# Side-chain replacements in a minibinder against an ArsR family regulator

Target, an ArsR family transcriptional regulator from Bacillales: MNNPQAIFPLQLECTLYFETNQYAYETVEGLSLRLGRNAADLVKTLEHLVKLDILQVDGEGLNAVYCYNQPKLVSGVELSWEKS

Starting binder, 93 residues: SILATYPEEAEVPPEAEEGNPVRRHRHIVIEELGEDRFRLRIERIDIVLKGGEREPTEETHEFEFDLKKPSASIPLQLWAVLREFVEVLKAAQ

This is the structural model for those sequences.
């Protein structure tokens, strides 16, 4: 929290995970297993990604389920993610 | 020039499932290429379980991006995270 640069690698890994698994629904514990990261470190990161509208969350605490926040089709444009 | 680098190596908890990493090496590098142009390079070398055996994997990603405009060369959500981070880093200089 007090050093945002320390959490950047985790933010990047979480974002990349959901970019490649756009229909995944993950708890903090689930992501800990998927990414090989400590669950306690993930909580702050996931909350931040929700604030950025990259993820959505349903529930709170350890029962919270995170998923990719698909772009809304407000303009009617379909955007697909290309392989980088 | 290198703006930030994040080398890391760690053991992963032993309850890891098939296909999940049990040991990881991560190396993330952000380079400044020029005016508002940057490159993200991610290297991951994990030891994972496959069929009860530990196997190394290697994965590299590279994205070039601009702070001021998104492009097809980088996924939009990834660009949003990077833009925020690079802005913080540059403001601290």
């Amino acid at each position: 929290m007090n050093n945002p640069q320390a959490i950047f690698p985790l933010q990047l890994e979480c974002t990349l995970y959901f970019e490649t698994n756009q229909y995944a629904y993950e708890t903090v514990e689930g992501l800990s297993l998927r990414l090989g990261r400590n669950a306690a470190d993930l909580v702050k990161t996931l909350e931040h990604l929700v604030k950025l509208d990259i993820l959505q969350v349903d529930g709170e605490g350890l029962n919270a389920v995170y998923c990719y926040n698909q772009p809304k089709l407000v303009s009617g444009v379909e955007l697909s993610w290309e392989k980088s | 020039s290198i703006l930030a680098t994040y080398p890391e190596e760690a053991e992963v908890p032993p309850e890891a499932e098939e296909g999940n990493p049990v040991r990881r090496h991560r190396h993330i590098v952000i380079e400044e290429l020029g005016e508002d142009r940057f490159r993200l390079r991610i290297e991951r070398i994990d030891i994972v379980l496959k069929g009860g055996e530990r196997e190394p994997t290697e994965e590299t990603h590279e994205f070039e991006f601009d702070l001021k405009k998104p492009s097809a060369s980088i996924p939009l959500q990834l660009w949003a995270v990077l833009r925020e981070f690079v802005e913080v880093l540059k403001a601290a200089q």

The site centred on a helical, largely nonpolar target surface formed by Phe8, Pro9, Leu12, Thr15 and Leu16, bordered by charged Glu13, Glu19 and Arg37. The binder covered it with four strands and a helix. All structures and binding effects were computed predictions, not measurements. Each round made replacements in the template, the best binder up to that point.

## Tyr6Leu + Gln77Ile

Tyr6Leu + Gln77Ile ranked worse than the starting template. Binder Tyr6 had rested against target Phe8 and Pro9, and binder Gln77 against target Glu19, Ile54 and Tyr68. The variant could not be placed reliably; losing either the aromatic ring or the polar amide may have mattered.

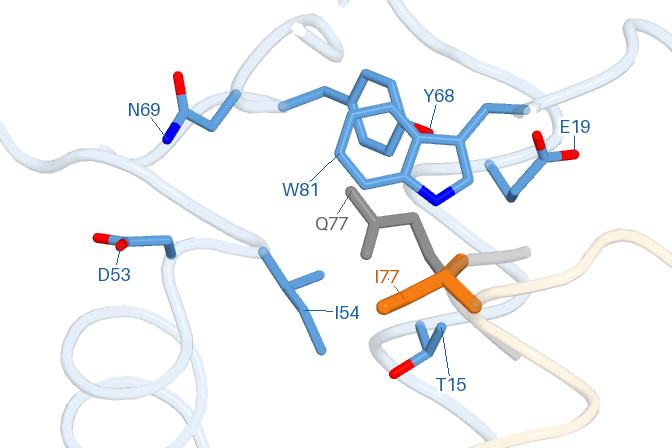
Gln77Ile, with the old side chain gray, the new one orange, and target residues including Glu19, Ile54 and Tyr68 blue. The close-ups each come from a single predicted structure, whose polar contacts are dashed; only those that persist from model to model count as bonds in the text.

## Phe63His + Pro75Phe

Phe63His + Pro75Phe was predicted to impair binding. Binder Phe63 had no consistent target contact, while loop residue Pro75 met target Glu19. No dependable pose emerged, so a disturbed fold or loop remained only a possible explanation.

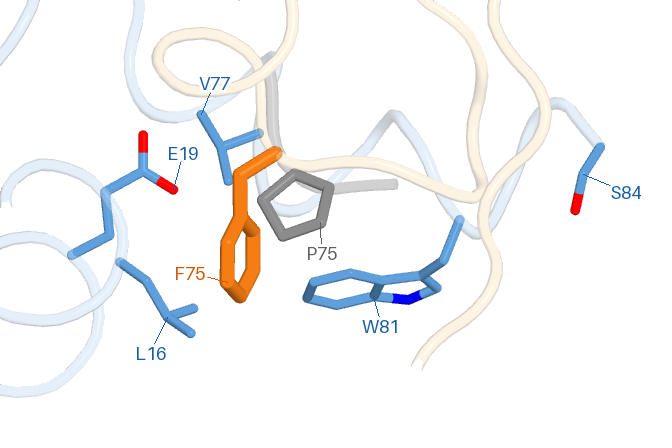
Pro75Phe near target Leu16, Glu19 and Trp81.

## Arg24Met + Leu78His

With Arg24Met + Leu78His, the modelled interface deteriorated. Methionine removed a positive charge near target Arg37, but histidine put a polar ring where the binder helix had touched target Leu12. The latter may have outweighed any relief of repulsion, although the pose was uncertain.

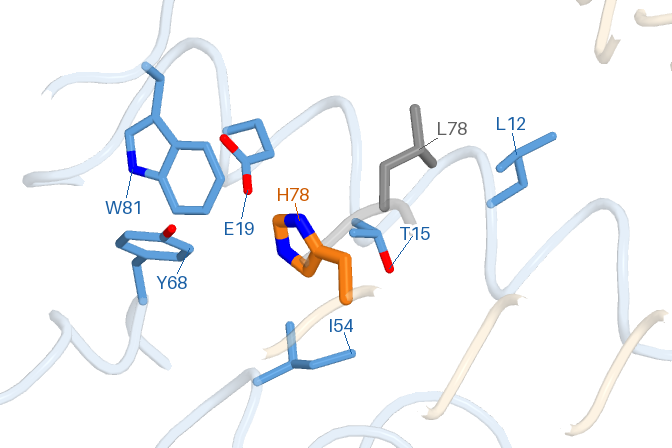
Leu78His laid onto the earlier pose, near target Leu12, Thr15 and Glu19.

## Val81Tyr

Val81Tyr ranked worse. On the binder helix, valine had fitted against target Phe8 and Thr15. Tyrosine was probably too large for that space, though no reliable pose showed how it sat.

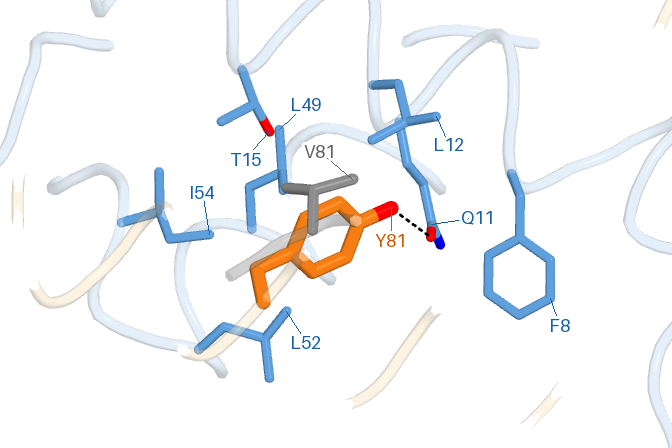
Val81Tyr among target Phe8, Leu12, Thr15 and Ile54.

## Glu8Asp + Glu17Lys

Glu8Asp + Glu17Lys left predicted binding about the same and was not kept. The shorter acid preserved the salt bridge to target Arg37, and binder loop position 17 made no lasting target contact with either charge.

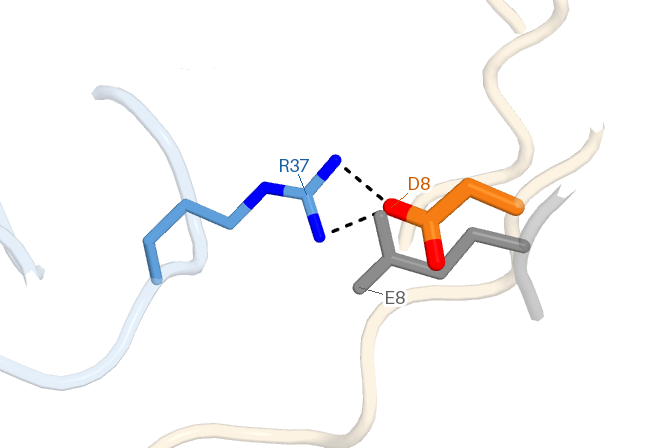
Glu8Asp beside target Arg37.

## Arg26Phe + His61Val

Arg26Phe + His61Val was predicted to impair binding. Binder Arg26 had formed a salt bridge with target Glu13 and a hydrogen bond to the backbone of target Leu35, neither possible for phenylalanine. Binder His61 had covered target Leu16. Either loss could have contributed, and the new pose was unresolved.

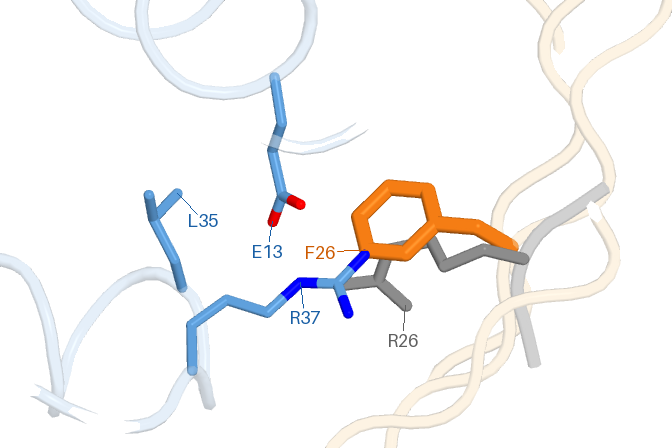
Arg26Phe with target Glu13, Leu35 and Arg37.

## Tyr6Trp

Tyr6Trp ranked level with the template and was not adopted. The larger ring on the first strand still lay against target Phe8 and Pro9, and added a hydrogen bond to the backbone of target Gln5. Meanwhile, binder Gln77 lost contact with target Glu19, perhaps offsetting that gain.

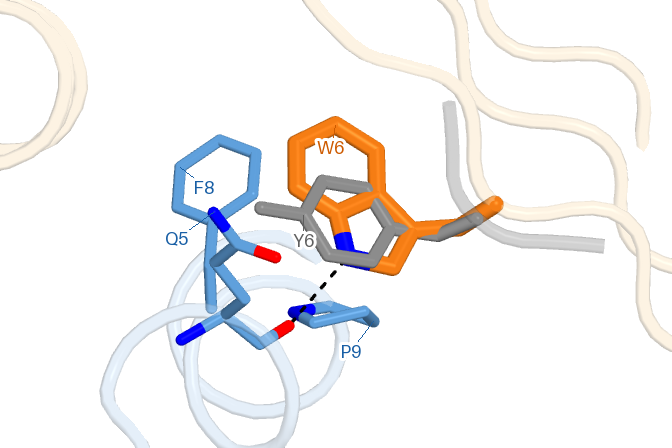
Tyr6Trp beside target Gln5, Phe8 and Pro9.

## Ile30Ser + Phe63Met

The modelled interface deteriorated with Ile30Ser + Phe63Met. Serine removed nonpolar surface that had met target Phe8, while methionine might have altered the binder's internal packing. With no trustworthy pose, the cause stayed open.

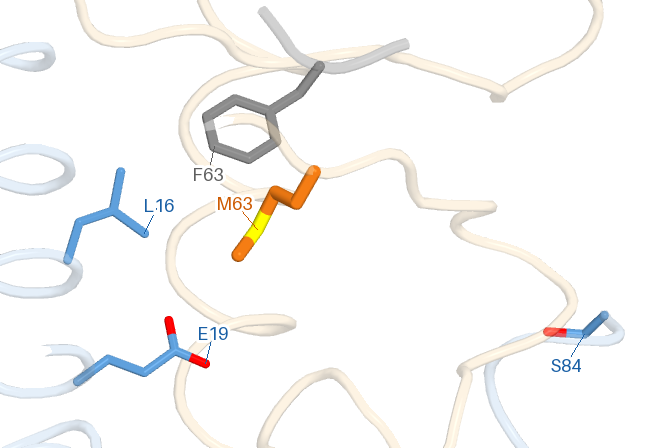
Phe63Met near target Leu16 and Glu19.

## Phe85Ile

Phe85Ile was predicted to improve binding and became the template. Phenylalanine on the binder helix had touched target Gln5 and Phe8; isoleucine engaged target Phe8 and Leu12. The smaller, branched side chain apparently nested better in this hydrophobic patch.

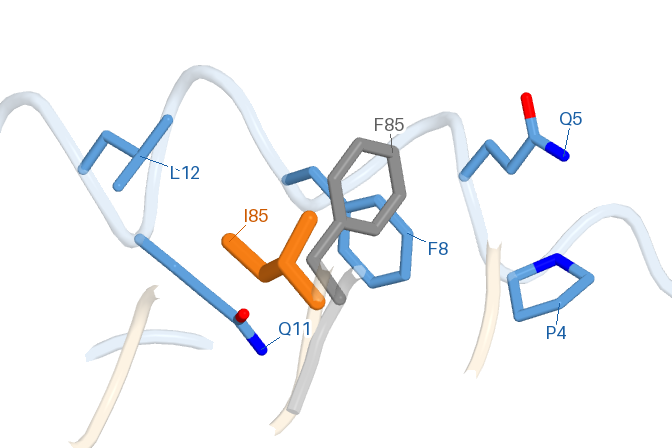
Phe85Ile with target Gln5, Phe8 and Leu12.

## Arg26Ser

Arg26Ser ranked about the same, leaving the template unchanged. Serine gave up the salt bridge to target Glu13 but hydrogen-bonded to both it and target Arg37. Binder Arg23 took over the bridge, which plausibly compensated.

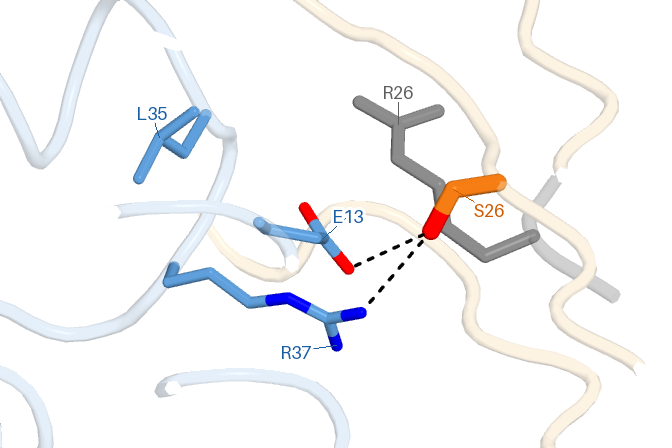
Arg26Ser with target Glu13, Leu35 and Arg37.

## Tyr6Trp + Gln77Ser

Tyr6Trp + Gln77Ser ranked far better, and both were carried forward. Tryptophan again bonded to the backbone of target Gln5. Binder Gln77 had lain against target Ile54, Tyr68 and Pro71 and bonded to the backbone of target Asn69; serine kept the Tyr68 contact and hydrogen-bonded to target Glu19. Since Tyr6Trp alone had been neutral, serine or the combination probably mattered, although that earlier template lacked Phe85Ile.

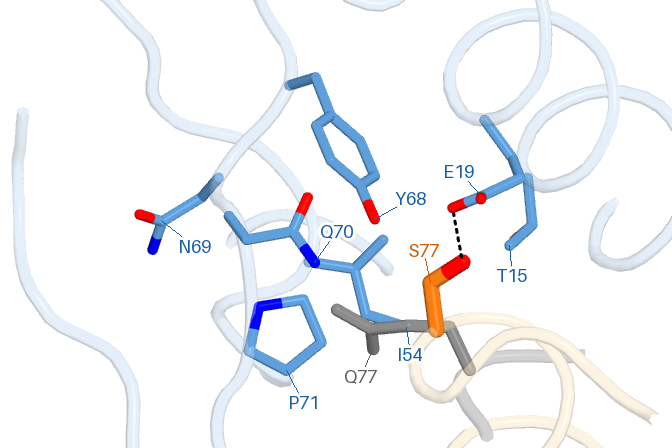
Gln77Ser among target Glu19, Ile54, Tyr68 and Asn69.

## Leu40Phe + Val81Asn

Leu40Phe + Val81Asn was predicted to impair binding. Phenylalanine on the third strand made fuller contact with target Leu12. Asparagine exchanged valine's packing against target Thr15 and Ile54 for contacts that included hydrogen bonds to target Gln11 and Thr15. These may not have repaid the cost of burying an amide.

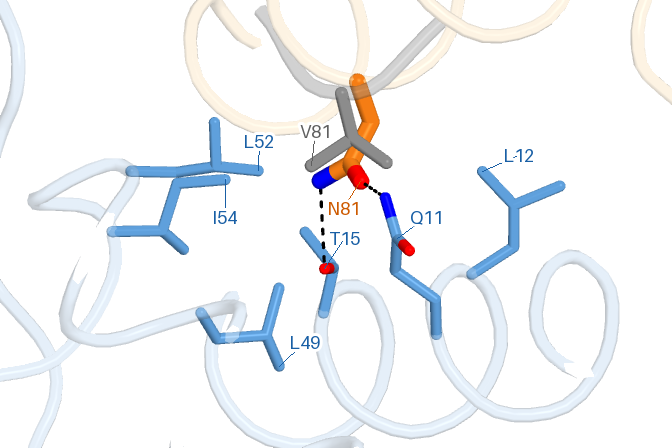
Val81Asn with target Gln11, Leu12, Thr15 and Ile54.

## Asn20Leu + Pro21His

Asn20Leu + Pro21His made little difference to the ranking and was not retained. The two binder loop positions lost their contacts with target Leu33 and Gly36, suggesting that these peripheral interactions contributed little.

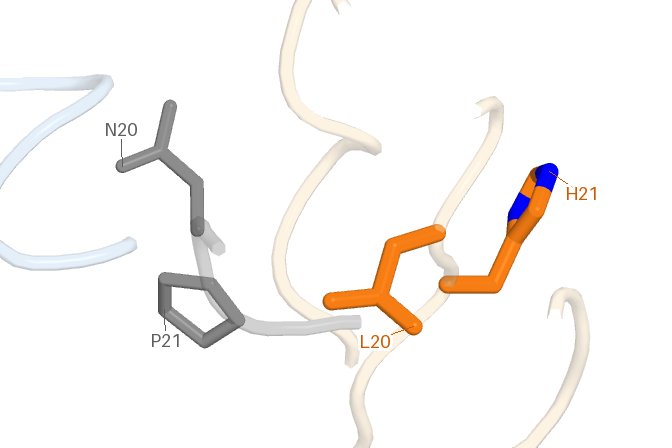
Asn20Leu + Pro21His, with the old binder laid onto the new pose and no target residue near enough to draw.

## Glu8Asp + Ala80Ile

With Glu8Asp + Ala80Ile, the modelled interface improved, and the pair entered the template. Aspartate maintained the salt bridge to target Arg37. On the binder helix, alanine had touched target Trp81, whereas isoleucine reached target Leu52. This hydrophobic contact was the likelier cause, as Glu8Asp had previously appeared in a neutral pair.

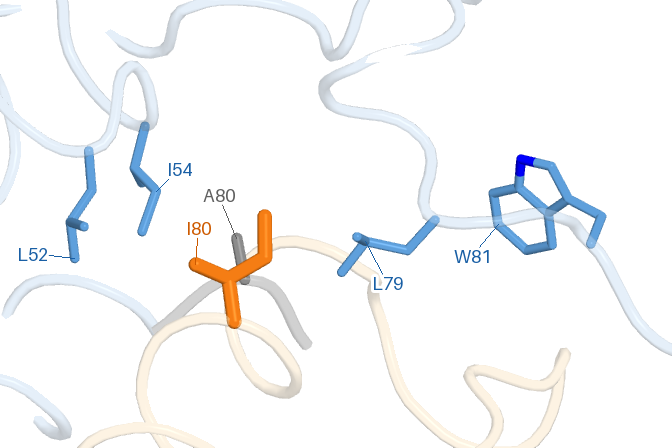
Ala80Ile near target Leu52, Ile54 and Trp81.

## Arg44Phe

Arg44Phe left predicted binding essentially unchanged, and the template stood. This third-strand position traded a hydrogen bond to the backbone of target Arg34 for packing against target Glu13 and Leu16, apparently an even exchange.

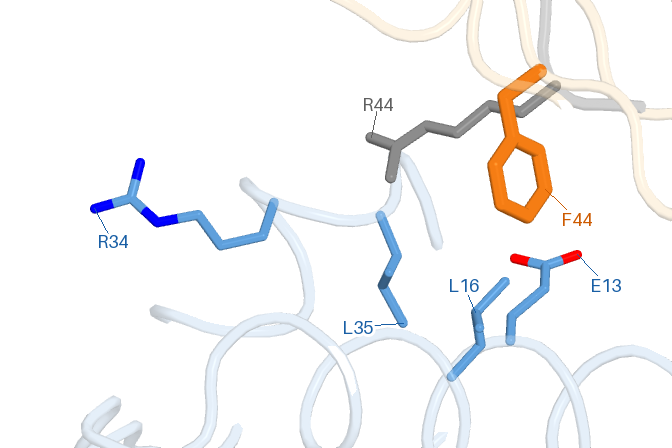
Arg44Phe with target Glu13, Leu16 and Arg34.

## Val81Ala + Leu89Gly

Val81Ala + Leu89Gly ranked far worse. Alanine only grazed target Thr15 and its neighbours, and glycine lost leucine's contacts with target Gln5 and Phe8. Both stripped nonpolar surface from the binder helix, which glycine may also have destabilized.

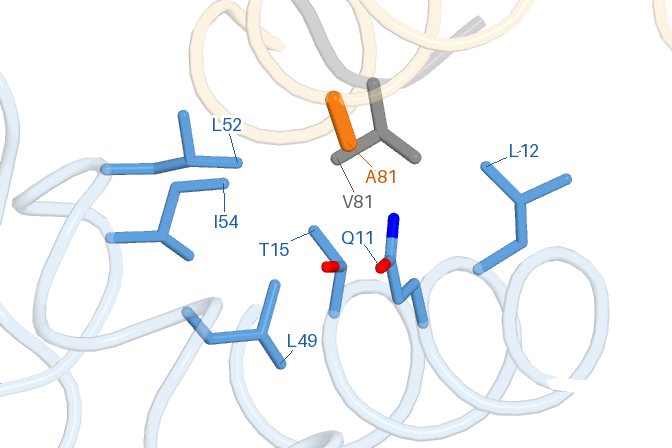
Val81Ala among target Leu12, Thr15, Leu52 and Ile54.

## Asp8Trp + Ile85Trp

Asp8Trp + Ile85Trp was predicted to impair binding. Binder Trp8 lay against target Gly36 and Arg37 without the former salt bridge. Binder Trp85 still touched target Phe8, but left target Leu12 for Pro4 and Gln11. The pose shifted, possibly to accommodate the added bulk.

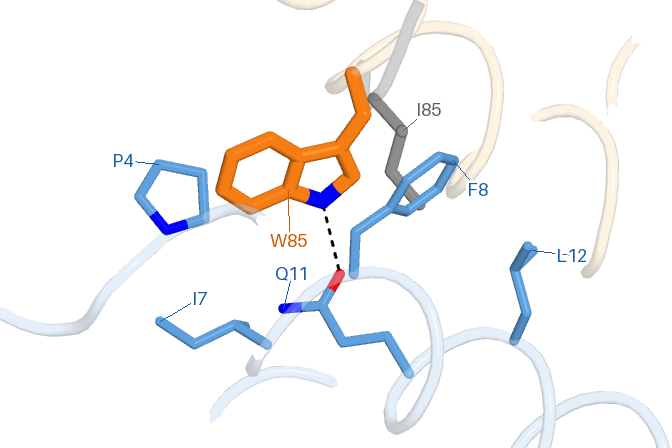
Ile85Trp near target Pro4, Phe8, Gln11 and Leu12.

## Arg26Ser + Lys68Leu

Arg26Ser + Lys68Leu ranked worse. Serine again bonded to target Glu13 and Arg37, with binder Arg23 supplying the salt bridge, but the pose shifted. Binder loop position 68 had no stable target contact before or after. Arg26Ser had been neutral on an earlier template, and the contacts did not establish whether Lys68Leu or the changed background was responsible.

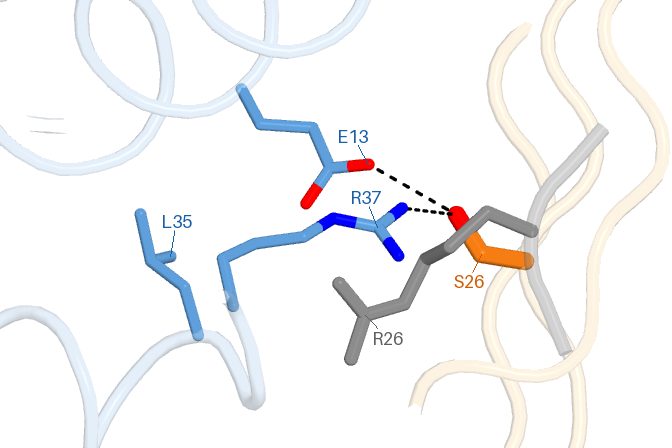
Arg26Ser beside target Glu13, Leu35 and Arg37.

## The final template

The best design combined Tyr6Trp + Glu8Asp + Gln77Ser + Ala80Ile + Phe85Ile. It ranked far better than the start, with a confidently predicted interface.

Final binder: SILATWPDEAEVPPEAEEGNPVRRHRHIVIEELGEDRFRLRIERIDIVLKGGEREPTEETHEFEFDLKKPSASIPLSLWIVLREIVEVLKAAQ

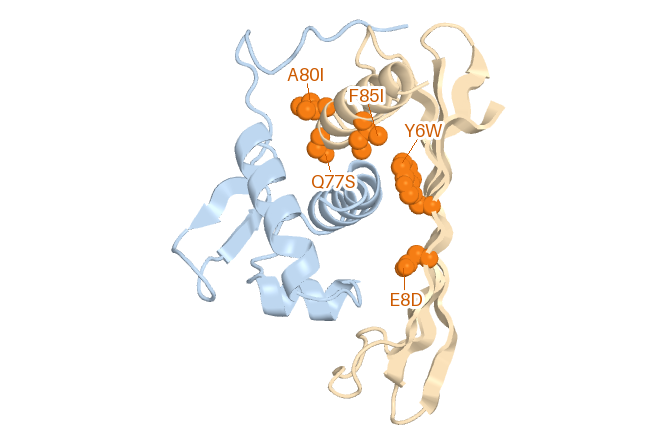
The final complex, with the target pale blue, the binder pale orange, and side chains differing from the start as orange spheres.

## What this target wants from a binder

The predictions favored a binder helix with well-sized aliphatic side chains: Ile85 against target Phe8 and Leu12, Val81 against target Thr15, and probably Ile80 against target Leu52 and Leu89 against target Phe8. At binder position 77, they appeared to favor a small hydrogen-bond donor facing target Glu19.

On the strands, the favored designs kept an aromatic residue at binder position 6 over target Phe8 and Pro9, an acid at position 8 for target Arg37, and a polar partner at position 26 for target Glu13. Binder positions 17, 20, 21 and 44 tolerated the replacements tried.

The clearest thing to avoid was a bulky ring at binder position 81. Paired replacements also argued, less directly, against shrinking that residue or making it polar, placing tryptophan at 8 or 85, and giving up the leucines at 78 and 89. Extra hydrogen bonds did not by themselves ensure better predicted binding; matching side-chain size and polarity to the local surface seemed to matter more.